Side-chain changes in a minibinder against Clostridium TtcA

The target was tRNA 2-thiocytidine(32) synthetase TtcA from Clostridium, represented by a sequence that may be only part of the protein. Every structure and binding outcome described here was predicted by computer, and none was measured.

Target sequence: MQRLLGKLRRAVGDFNLIQNGYKIAVVLSGRKDSMVLLHLLKKFQSFSPEKFDLIAITLDTMAVSDFSPLETVCSNINVPLYI

Starting binder, 94 residues: DIENYIVLGFGLIYAALLLASDDDDVEEAIDKMMEDAEIFRKIVKRTAKTKKEKKLYKKELKIFRKIADKLGDSENAKKLKKKLDEIEKIIDNN

Predicted structure:
């Protein structure tokens, strides 16, 4: 986690991924990769000098068959989930 | 209400992380960004109706282009840039 947060900090600076006032939605697919991304961004939100909103979304094109794991993760870290 | 949000997929962030950490997996980054670009295209096509939405999606497109410009000039990198051009046309024409 700590190494990824340092890489994220650099990436935000290099590519303007996140700026003050941004509203950011993370696409969840049920895959581990997207869940790791959500946790990473939530942790980053807690210490980032940029202030931004964070939500999670699923899209009908993502072929998600069971939303319970996604709902559980989002609830545990207090990120709103929209289906 | 995703039209009020900048949508970050795993592929876009993964490519940015690879570039920030000097990793050599450029082709993997391109593949992941192509996946995200298709998701973004579908969002844009579905929702880009207002001036505010179009402006927001152009910001996200700019992020894609900034990262894509660092991924080289391979055949797959050219495909990605062409995909971004298609998305821009959808934004402008909706």
């Amino acid at each position: 986690m700590q190494r990824l947060l340092g890489k994220l900090r650099r990436a935000v600076g290099d590519f303007n991924l996140i700026q003050n006032g941004y509203k950011i939605a993370v696409v969840l697919s049920g895959r581990k990769d997207s869940m790791v991304l959500l946790h990473l961004l939530k942790k980053f939100q807690s210490f980032s000098p940029e202030k931004f909103d964070l939500i999670a979304i699923t899209l009908d094109t993502m072929a998600v068959s069971d939303f319970s794991p996604l709902e559980t993760v989002c609830s545990n870290i207090n990120v709103p989930l929209y289906i | 209400d995703i039209e009020n949000y900048i949508v970050l997929g795993f592929g876009l962030i993964y490519a940015a992380l690879l570039l920030a950490s000097d990793d050599d997996d450029v082709e993997e980054a391109i593949d992941k960004m192509m996946e995200d670009a298709e998701i973004f295209r579908k969002i844009v096509k579905r929702t880009a109706k207002t001036k505010k939405e179009k402006k927001l999606y152009k910001k996200e497109l700019k992020i894609f282009r900034k990262i894509a410009d660092k991924l080289g000039d391979s055949e797959n990198a050219k495909k990605l840039k062409k995909k971004l051009d298609e998305i821009e046309k959808i934004i402008d024409n909706n």

In the starting model, the binder's short strand paired with a target strand through backbone hydrogen bonds from I6 and L8 to the target's K23 and A25. Its first helix lay against the target's helices, from F10 near target L37 to A20 near target R10. Its second helix reached target T61 and M62, and its third lay over target F15. Each variant was compared with the working design, the best one so far. Substitutions always refer to the binder.

1. Y5->G + F10->L + I13->P replaced a loop tyrosine resting on target K23, I24, A25 and I55, and two helix residues touching target L37, with F10 also meeting target D33. The variant was predicted to weaken binding, and it could not be placed reliably on the target. Glycine removes a side chain and proline disrupts helices, so either could have contributed.

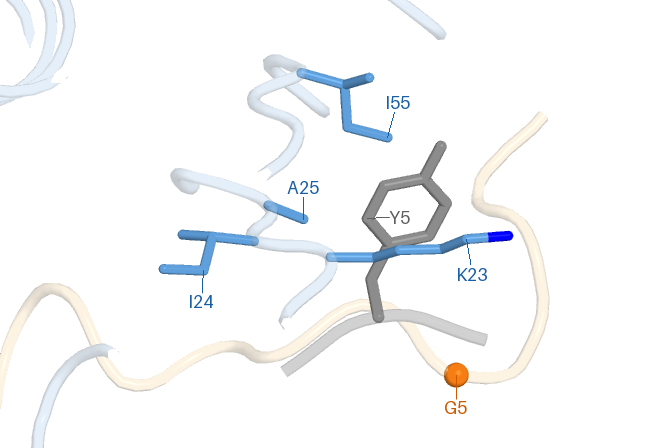
Y5->G near target K23, I24, A25 and I55, with the variant laid onto the earlier pose, the old side chain gray, the new residue orange and the target blue. In every panel, a dashed line is a polar contact in that particular model; only those that persist from model to model count as bonds in the text.

2. I6->V + K42->Q + I67->Y altered the strand residue against target Y22 and helix residues against target T61 and F15, respectively. Predicted binding weakened. Again the model settled on no trustworthy arrangement, leaving the cause unexplained.

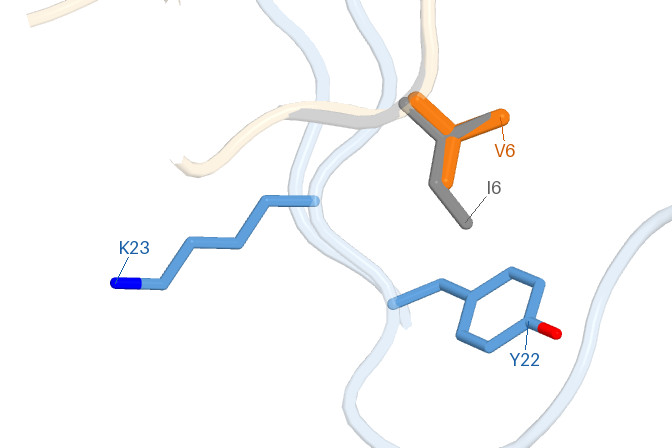
I6->V beside target Y22 and K23.

3. Y5->F took the hydroxyl off the ring lying on target K23, I24, A25 and I55. It left predicted binding about the same and was not kept. Phenylalanine met the same residues, suggesting that the hydroxyl added little.

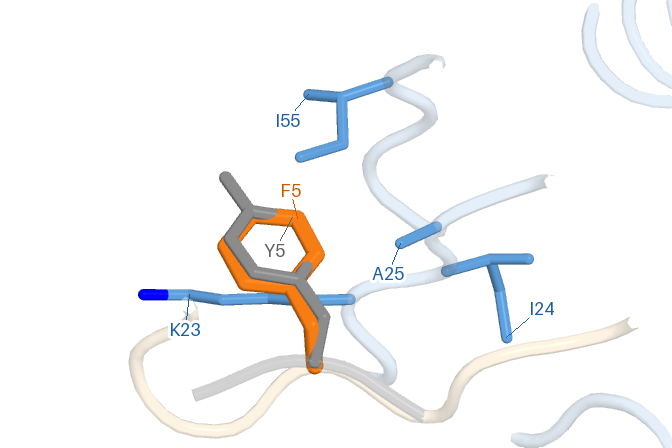
Y5->F among target K23, I24, A25 and I55.

4. L8->Y changed a strand residue that touched target I24 and shared backbone hydrogen bonding with target A25. This was predicted to strengthen binding greatly, and it became the working design. Tyrosine kept those contacts, lay against target L17 and hydrogen-bonded to its backbone, while strand pairing extended to target V27. The long ring probably suited this spot by covering hydrophobic surface and delivering a hydroxyl to the loop beyond.

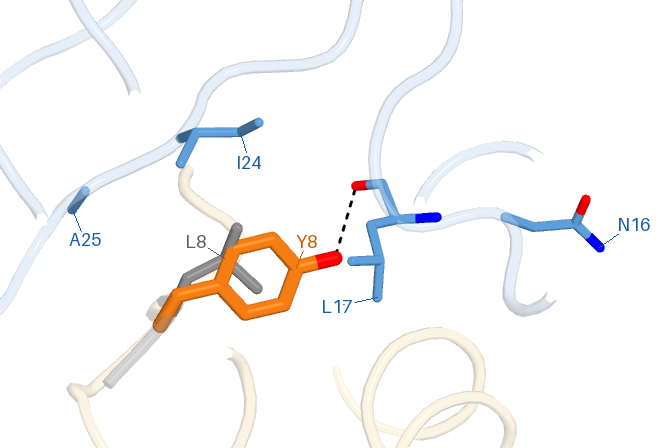
L8->Y with target N16, L17, I24 and A25.

5. D1->S + L17->M changed the first residue, which had no lasting target contact, and a first-helix leucine against target K7 and L8. The pair was predicted to strengthen binding and was carried forward. Methionine additionally reached target L4 and L40, and binder D23 formed a salt bridge with target K7. A longer, flexible side chain may have fitted better between the target's helices, though it was not tested alone.

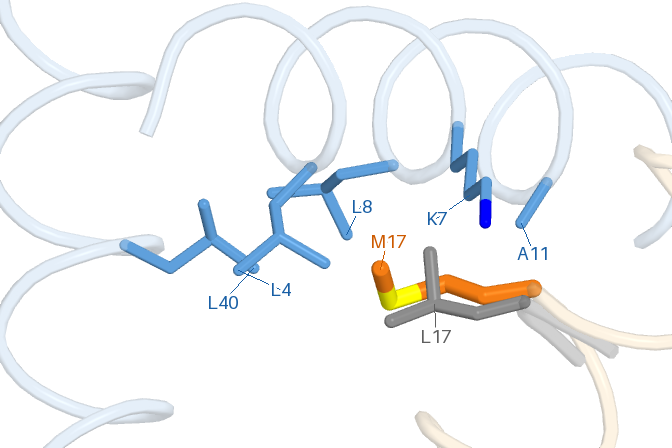
L17->M near target L4, K7, L8, A11 and L40.

6. I6->K + D31->N replaced the strand isoleucine on target Y22 and a second-helix aspartate away from the interface. The prediction was weaker binding. Lysine preserved the Y22 contact and strand pairing, while binder I2 left target I57 and binder I39 gained target V27. Isoleucine's branched side chain favors strands, so lysine may have supported this one less well.

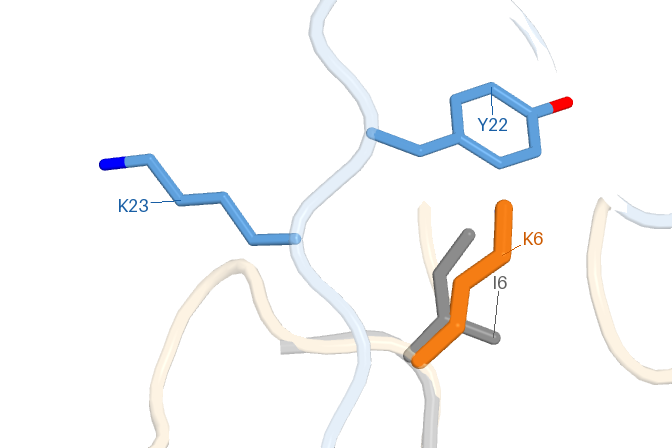
I6->K next to target Y22 and K23.

7. L19->A shortened a first-helix residue lying on target F15. Predicted binding was essentially unchanged, and the working design stayed. Alanine still touched F15, so the extra bulk seemed dispensable. The bridge from binder D23 to target K7 disappeared, as did contacts from binder I39 and I43 to target M62 and L59.

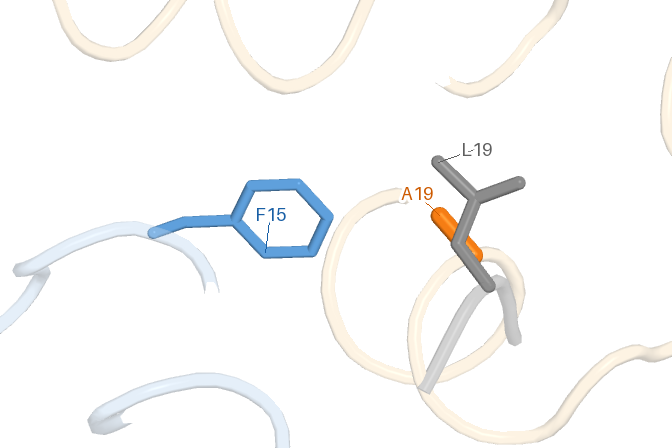
L19->A beside target F15.

8. I6->K + K32->F combined a change at the target Y22 contact with replacement of a second-helix lysine that bridged to target D33, close to the like-charged target R31. Binding was predicted to weaken. K6 kept the old contacts, but F32 only grazed D33, and binder V7 lost target I57. Either the poorer strand residue or the missing charge could have been responsible.

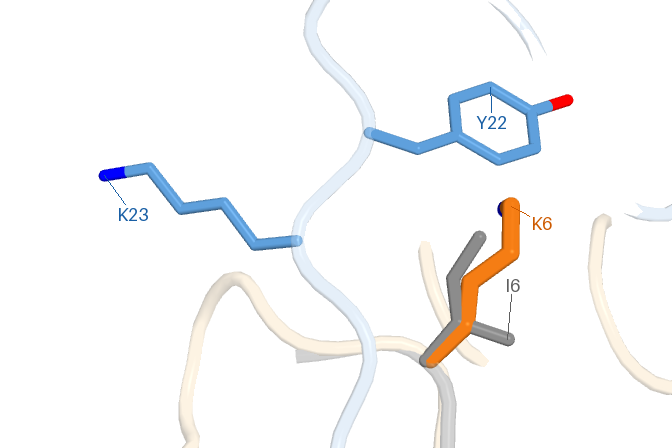
I6->K with target Y22 and K23.

9. D22->G changed a loop residue with no persistent target contact. It made no appreciable difference to predicted binding and was set aside. Glycine made no contact either. The neighboring D23 lost its bridge to target K7, again suggesting that this bridge mattered little.

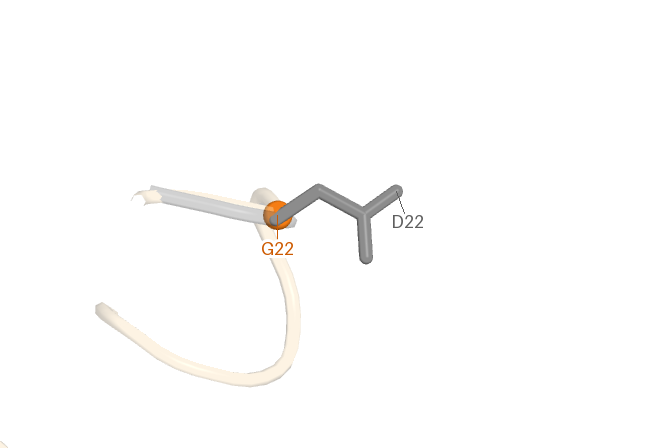
D22->G, with no target residue near enough to be drawn.

10. D23->K + K32->F replaced the binder's salt-bridge partners for target K7 and D33. Together they were predicted to weaken binding. Neither new residue held a contact. Since the K7 bridge had seemed expendable, likelier causes were the loss at position 32 or a new positive charge near the target's basic helix.

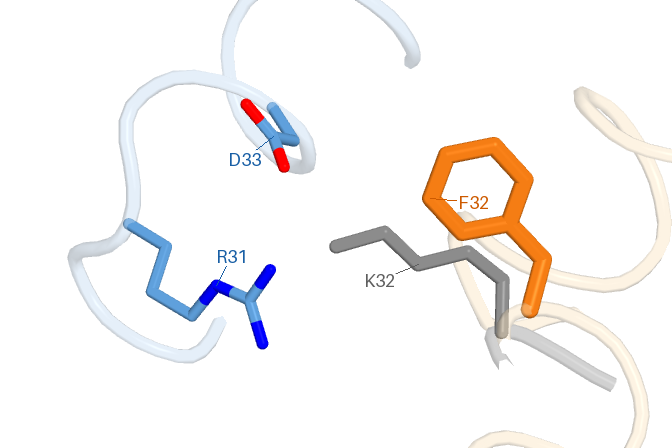
K32->F near target R31 and D33.

11. I39->W + I43->A + I67->Y changed isoleucines touching target M62, L59 and F15, respectively. Weaker binding was predicted. Tryptophan spread across target V27, L59 and M62, and tyrosine added target L17 and a hydrogen bond to the F15 backbone. However, A43 scarcely reached the target, binder K66 lost target D14 and F15, and binder V7 lost target I57. The large rings may have gained contacts at other residues' expense.

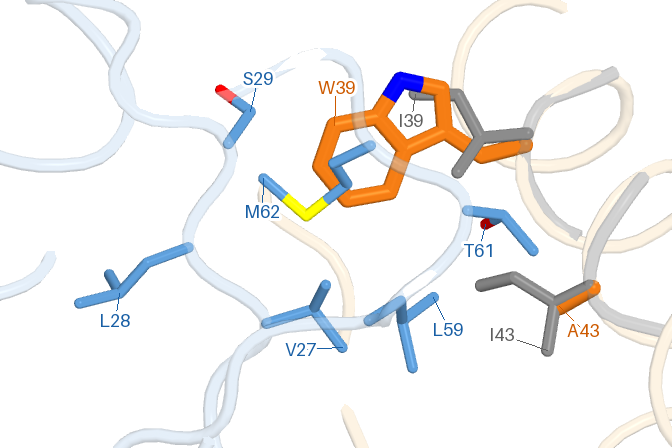
I39->W + I43->A near target V27, L59, T61 and M62, with the old binder laid onto the new pose.

12. E3->D + Y8->L altered a loop residue clear of the target and the tyrosine engaging target L17, I24, A25 and V27. The variant was predicted to weaken binding sharply. Leucine retained only I24 and A25, and D3 made no contact. This mirrored variant 4, pointing to the missing tyrosine as the main cause.

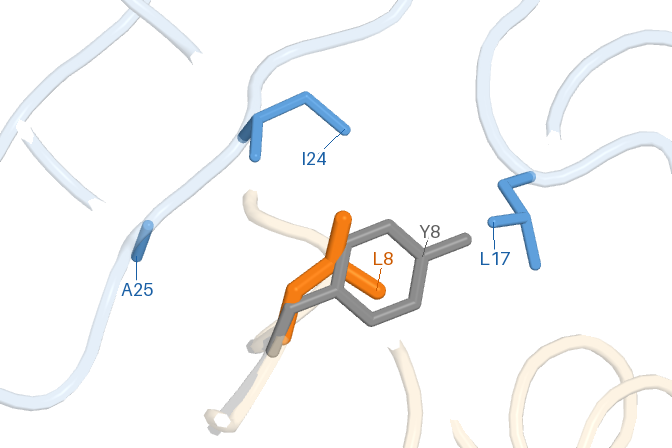
Y8->L with target L17, I24 and A25.

13. L19->A + S21->E + E86->K changed first-helix residues on target F15 and K7, plus a fourth-helix residue outside the interface. The combination was predicted to strengthen binding and became the working design. E21 kept the K7 contact and formed a salt bridge with target R10, while A19 still met F15. Binder M17 lost target L4 and L40, and binder D23 lost its bridge. As L19->A alone had been neutral, an acid facing this basic helix was the likeliest benefit, although K86 could not be excluded.

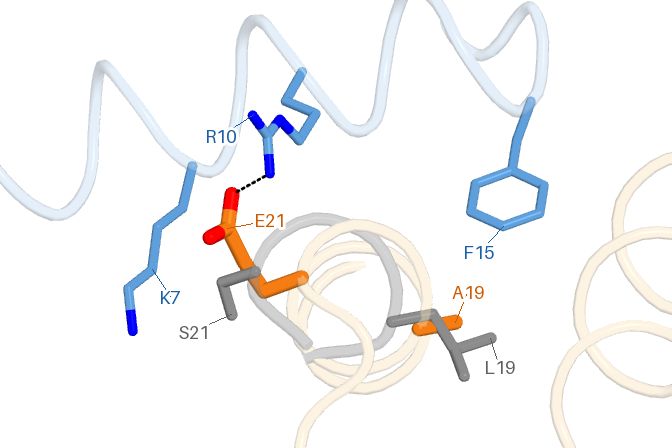
S21->E + L19->A beside target K7, R10 and F15.

14. N4->E + V7->F + Y8->F changed a loop residue brushing target K23, a strand valine on target I57, and the tyrosine bonded to the target L17 backbone. Predicted binding weakened. E4 bridged to K23, F7 added target A25 and V27, and F8 added target I18 while keeping the strand pairing. Yet the hydrogen bond to L17 was gone, and binder F10 lost target L37. The missing hydroxyl or crowding by F7 may have outweighed the gains.

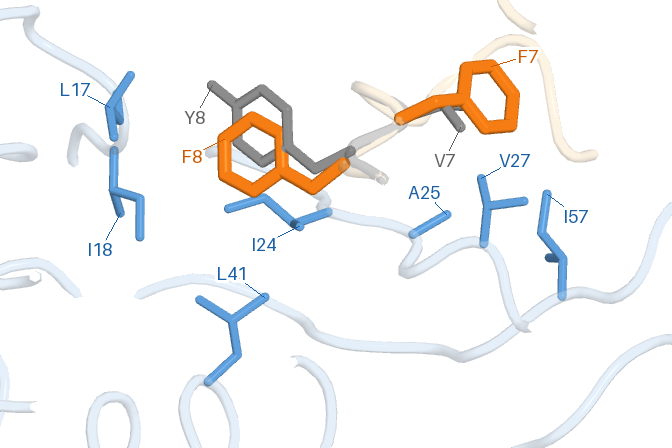
Y8->F + V7->F near target L17, I18, I24, A25, V27 and I57.

15. I6->Y + V7->Y + A16->F enlarged strand residues on target Y22 and I57 and a helix alanine against target F15 and L17. The model predicted much weaker binding. The rings kept those contacts and Y7 added target A25, but binder Y8 lost its pairing with target V27, and binder K66 left target D14 and F15. The added bulk probably kept the surfaces from seating closely.

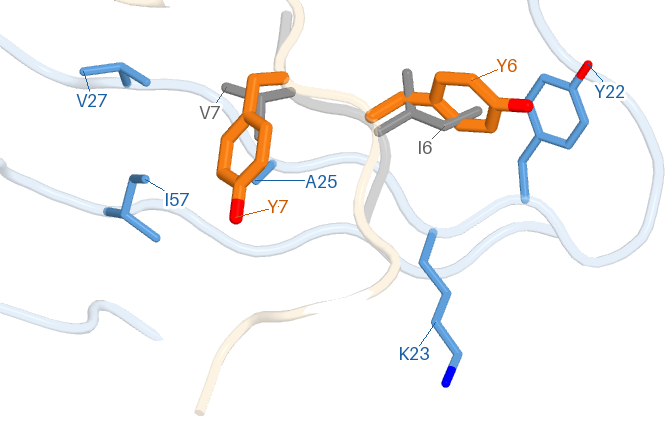
I6->Y + V7->Y with target Y22, K23, A25, V27 and I57.

16. Y5->E + F10->H + A16->G replaced the ring on the target's strands, the ring on target D33 and L37, and the alanine on target F15 and L17. This was predicted to weaken binding substantially. E5 merely brushed target K23 and G16 skimmed target A11 and F15, although H10 kept its neighbors and added target S34. Binder contacts with target I57 and L59 also went. Lost hydrophobic cover was a plausible cause, and glycine may have loosened the helix.

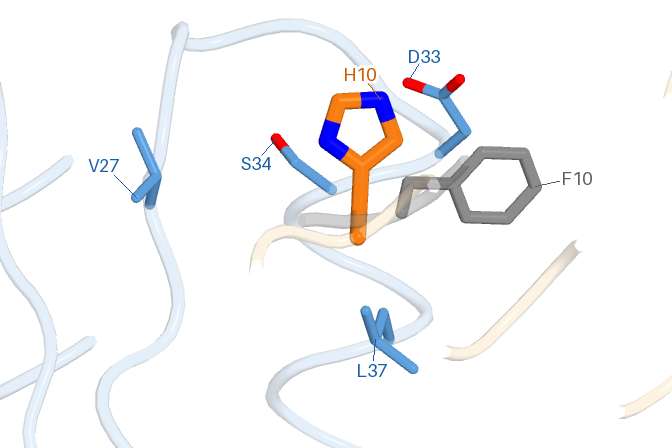
F10->H near target V27, D33, S34 and L37.

17. E35->R + K59->A changed second- and third-helix residues lightly touching target R31 and Y22, respectively. Binding was expected to weaken. A59 made no contact, and R35 put a positive charge beside R31, so repulsion was a reasonable explanation.

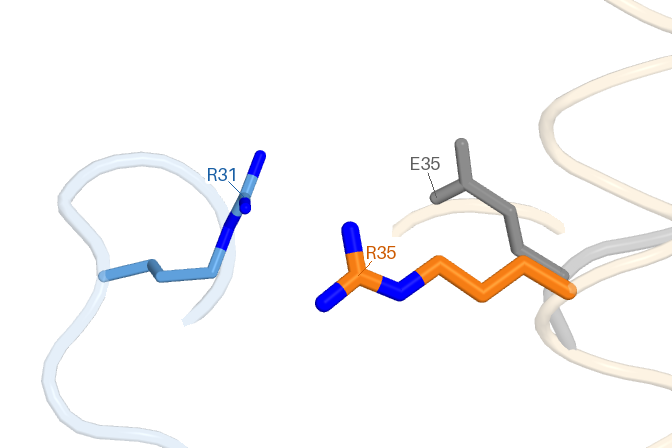
E35->R beside target R31.

18. G9->S + F10->L + E35->D altered a loop glycine grazing target L37, the ring on target D33 and L37, and the glutamate just reaching target R31. A large weakening of binding was predicted. S9 brushed target V27, L10 met target V26, S34 and L37, and D35 lost contact. Binder I13 shifted from target L37 to L41, and binder V7 left target I57. Changing the junction between strand and helix may have repositioned both.

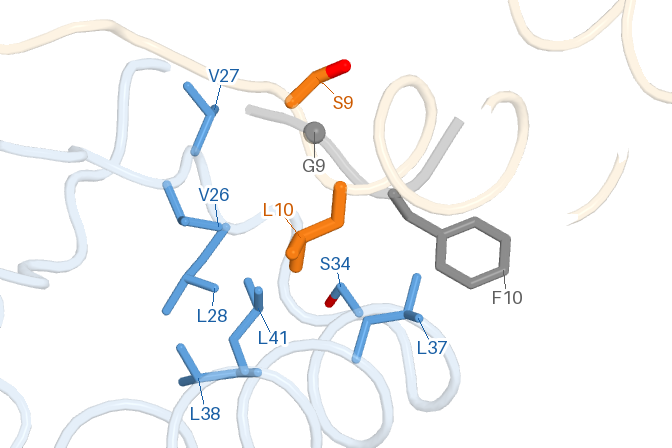
G9->S + F10->L among target V26, V27, L28, S34, L37, L38 and L41.

19. I13->V + L18->V + T47->E trimmed the residue on target L37 and changed two helix residues without stable target contacts. The variant was predicted to strengthen binding and was kept. V13 still touched L37, while V18 and E47 stayed clear. Binder A20 gained target D14, and binder K32 regained its bridge to target D33. The helices may have settled differently, but the contacts did not single out a cause.

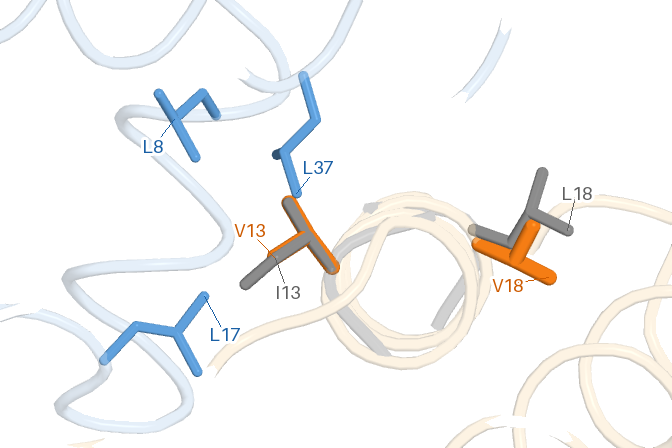
I13->V + L18->V near target L8, L17 and L37.

Variant 19 was the best overall, with a confidently modelled interface and far stronger predicted binding than the start. It carried D1->S + L8->Y + I13->V + L17->M + L18->V + L19->A + S21->E + T47->E + E86->K.

Final binder: SIENYIVYGFGLVYAAMVAAEDDDDVEEAIDKMMEDAEIFRKIVKREAKTKKEKKLYKKELKIFRKIADKLGDSENAKKLKKKLDKIEKIIDNN

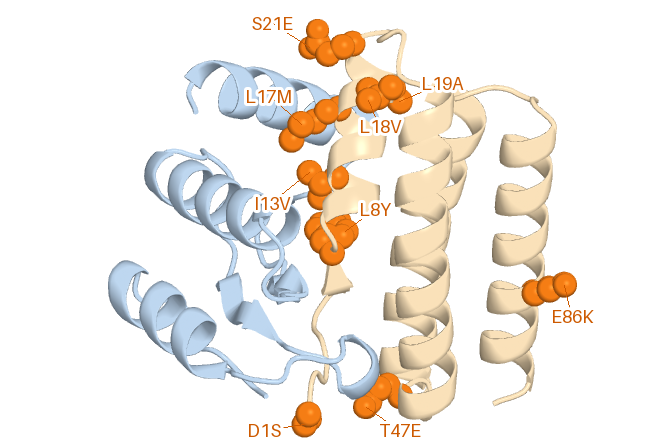
The final complex, with the target pale blue, the binder pale orange and side chains that differ from the start as orange spheres.

For this target, the predictions favor a binder strand paired along target K23 to V27, with tyrosine at binder position 8 covering target I24 and hydrogen-bonding to the target L17 backbone. That was the best-supported preference. Binder position 5 accepted either tyrosine or phenylalanine against the target's strands.

The remaining preferences rest mostly on combined substitutions. They favor branched hydrophobic residues at binder positions 6 and 7, G9 and F10 where the helix begins, valine at 13 against target L37, alanine at 16 against target F15, and methionine at 17 against target L8. Charges fared best when complementary, with binder E21 facing target R10 and binder K32 facing target D33.

The predictions argue against bulky rings at binder positions 6, 7 and 16, loss of the ring at 5 or 8, and a positive charge at 35 beside target R31. Extra contacts did not reliably improve predicted binding when existing ones were displaced.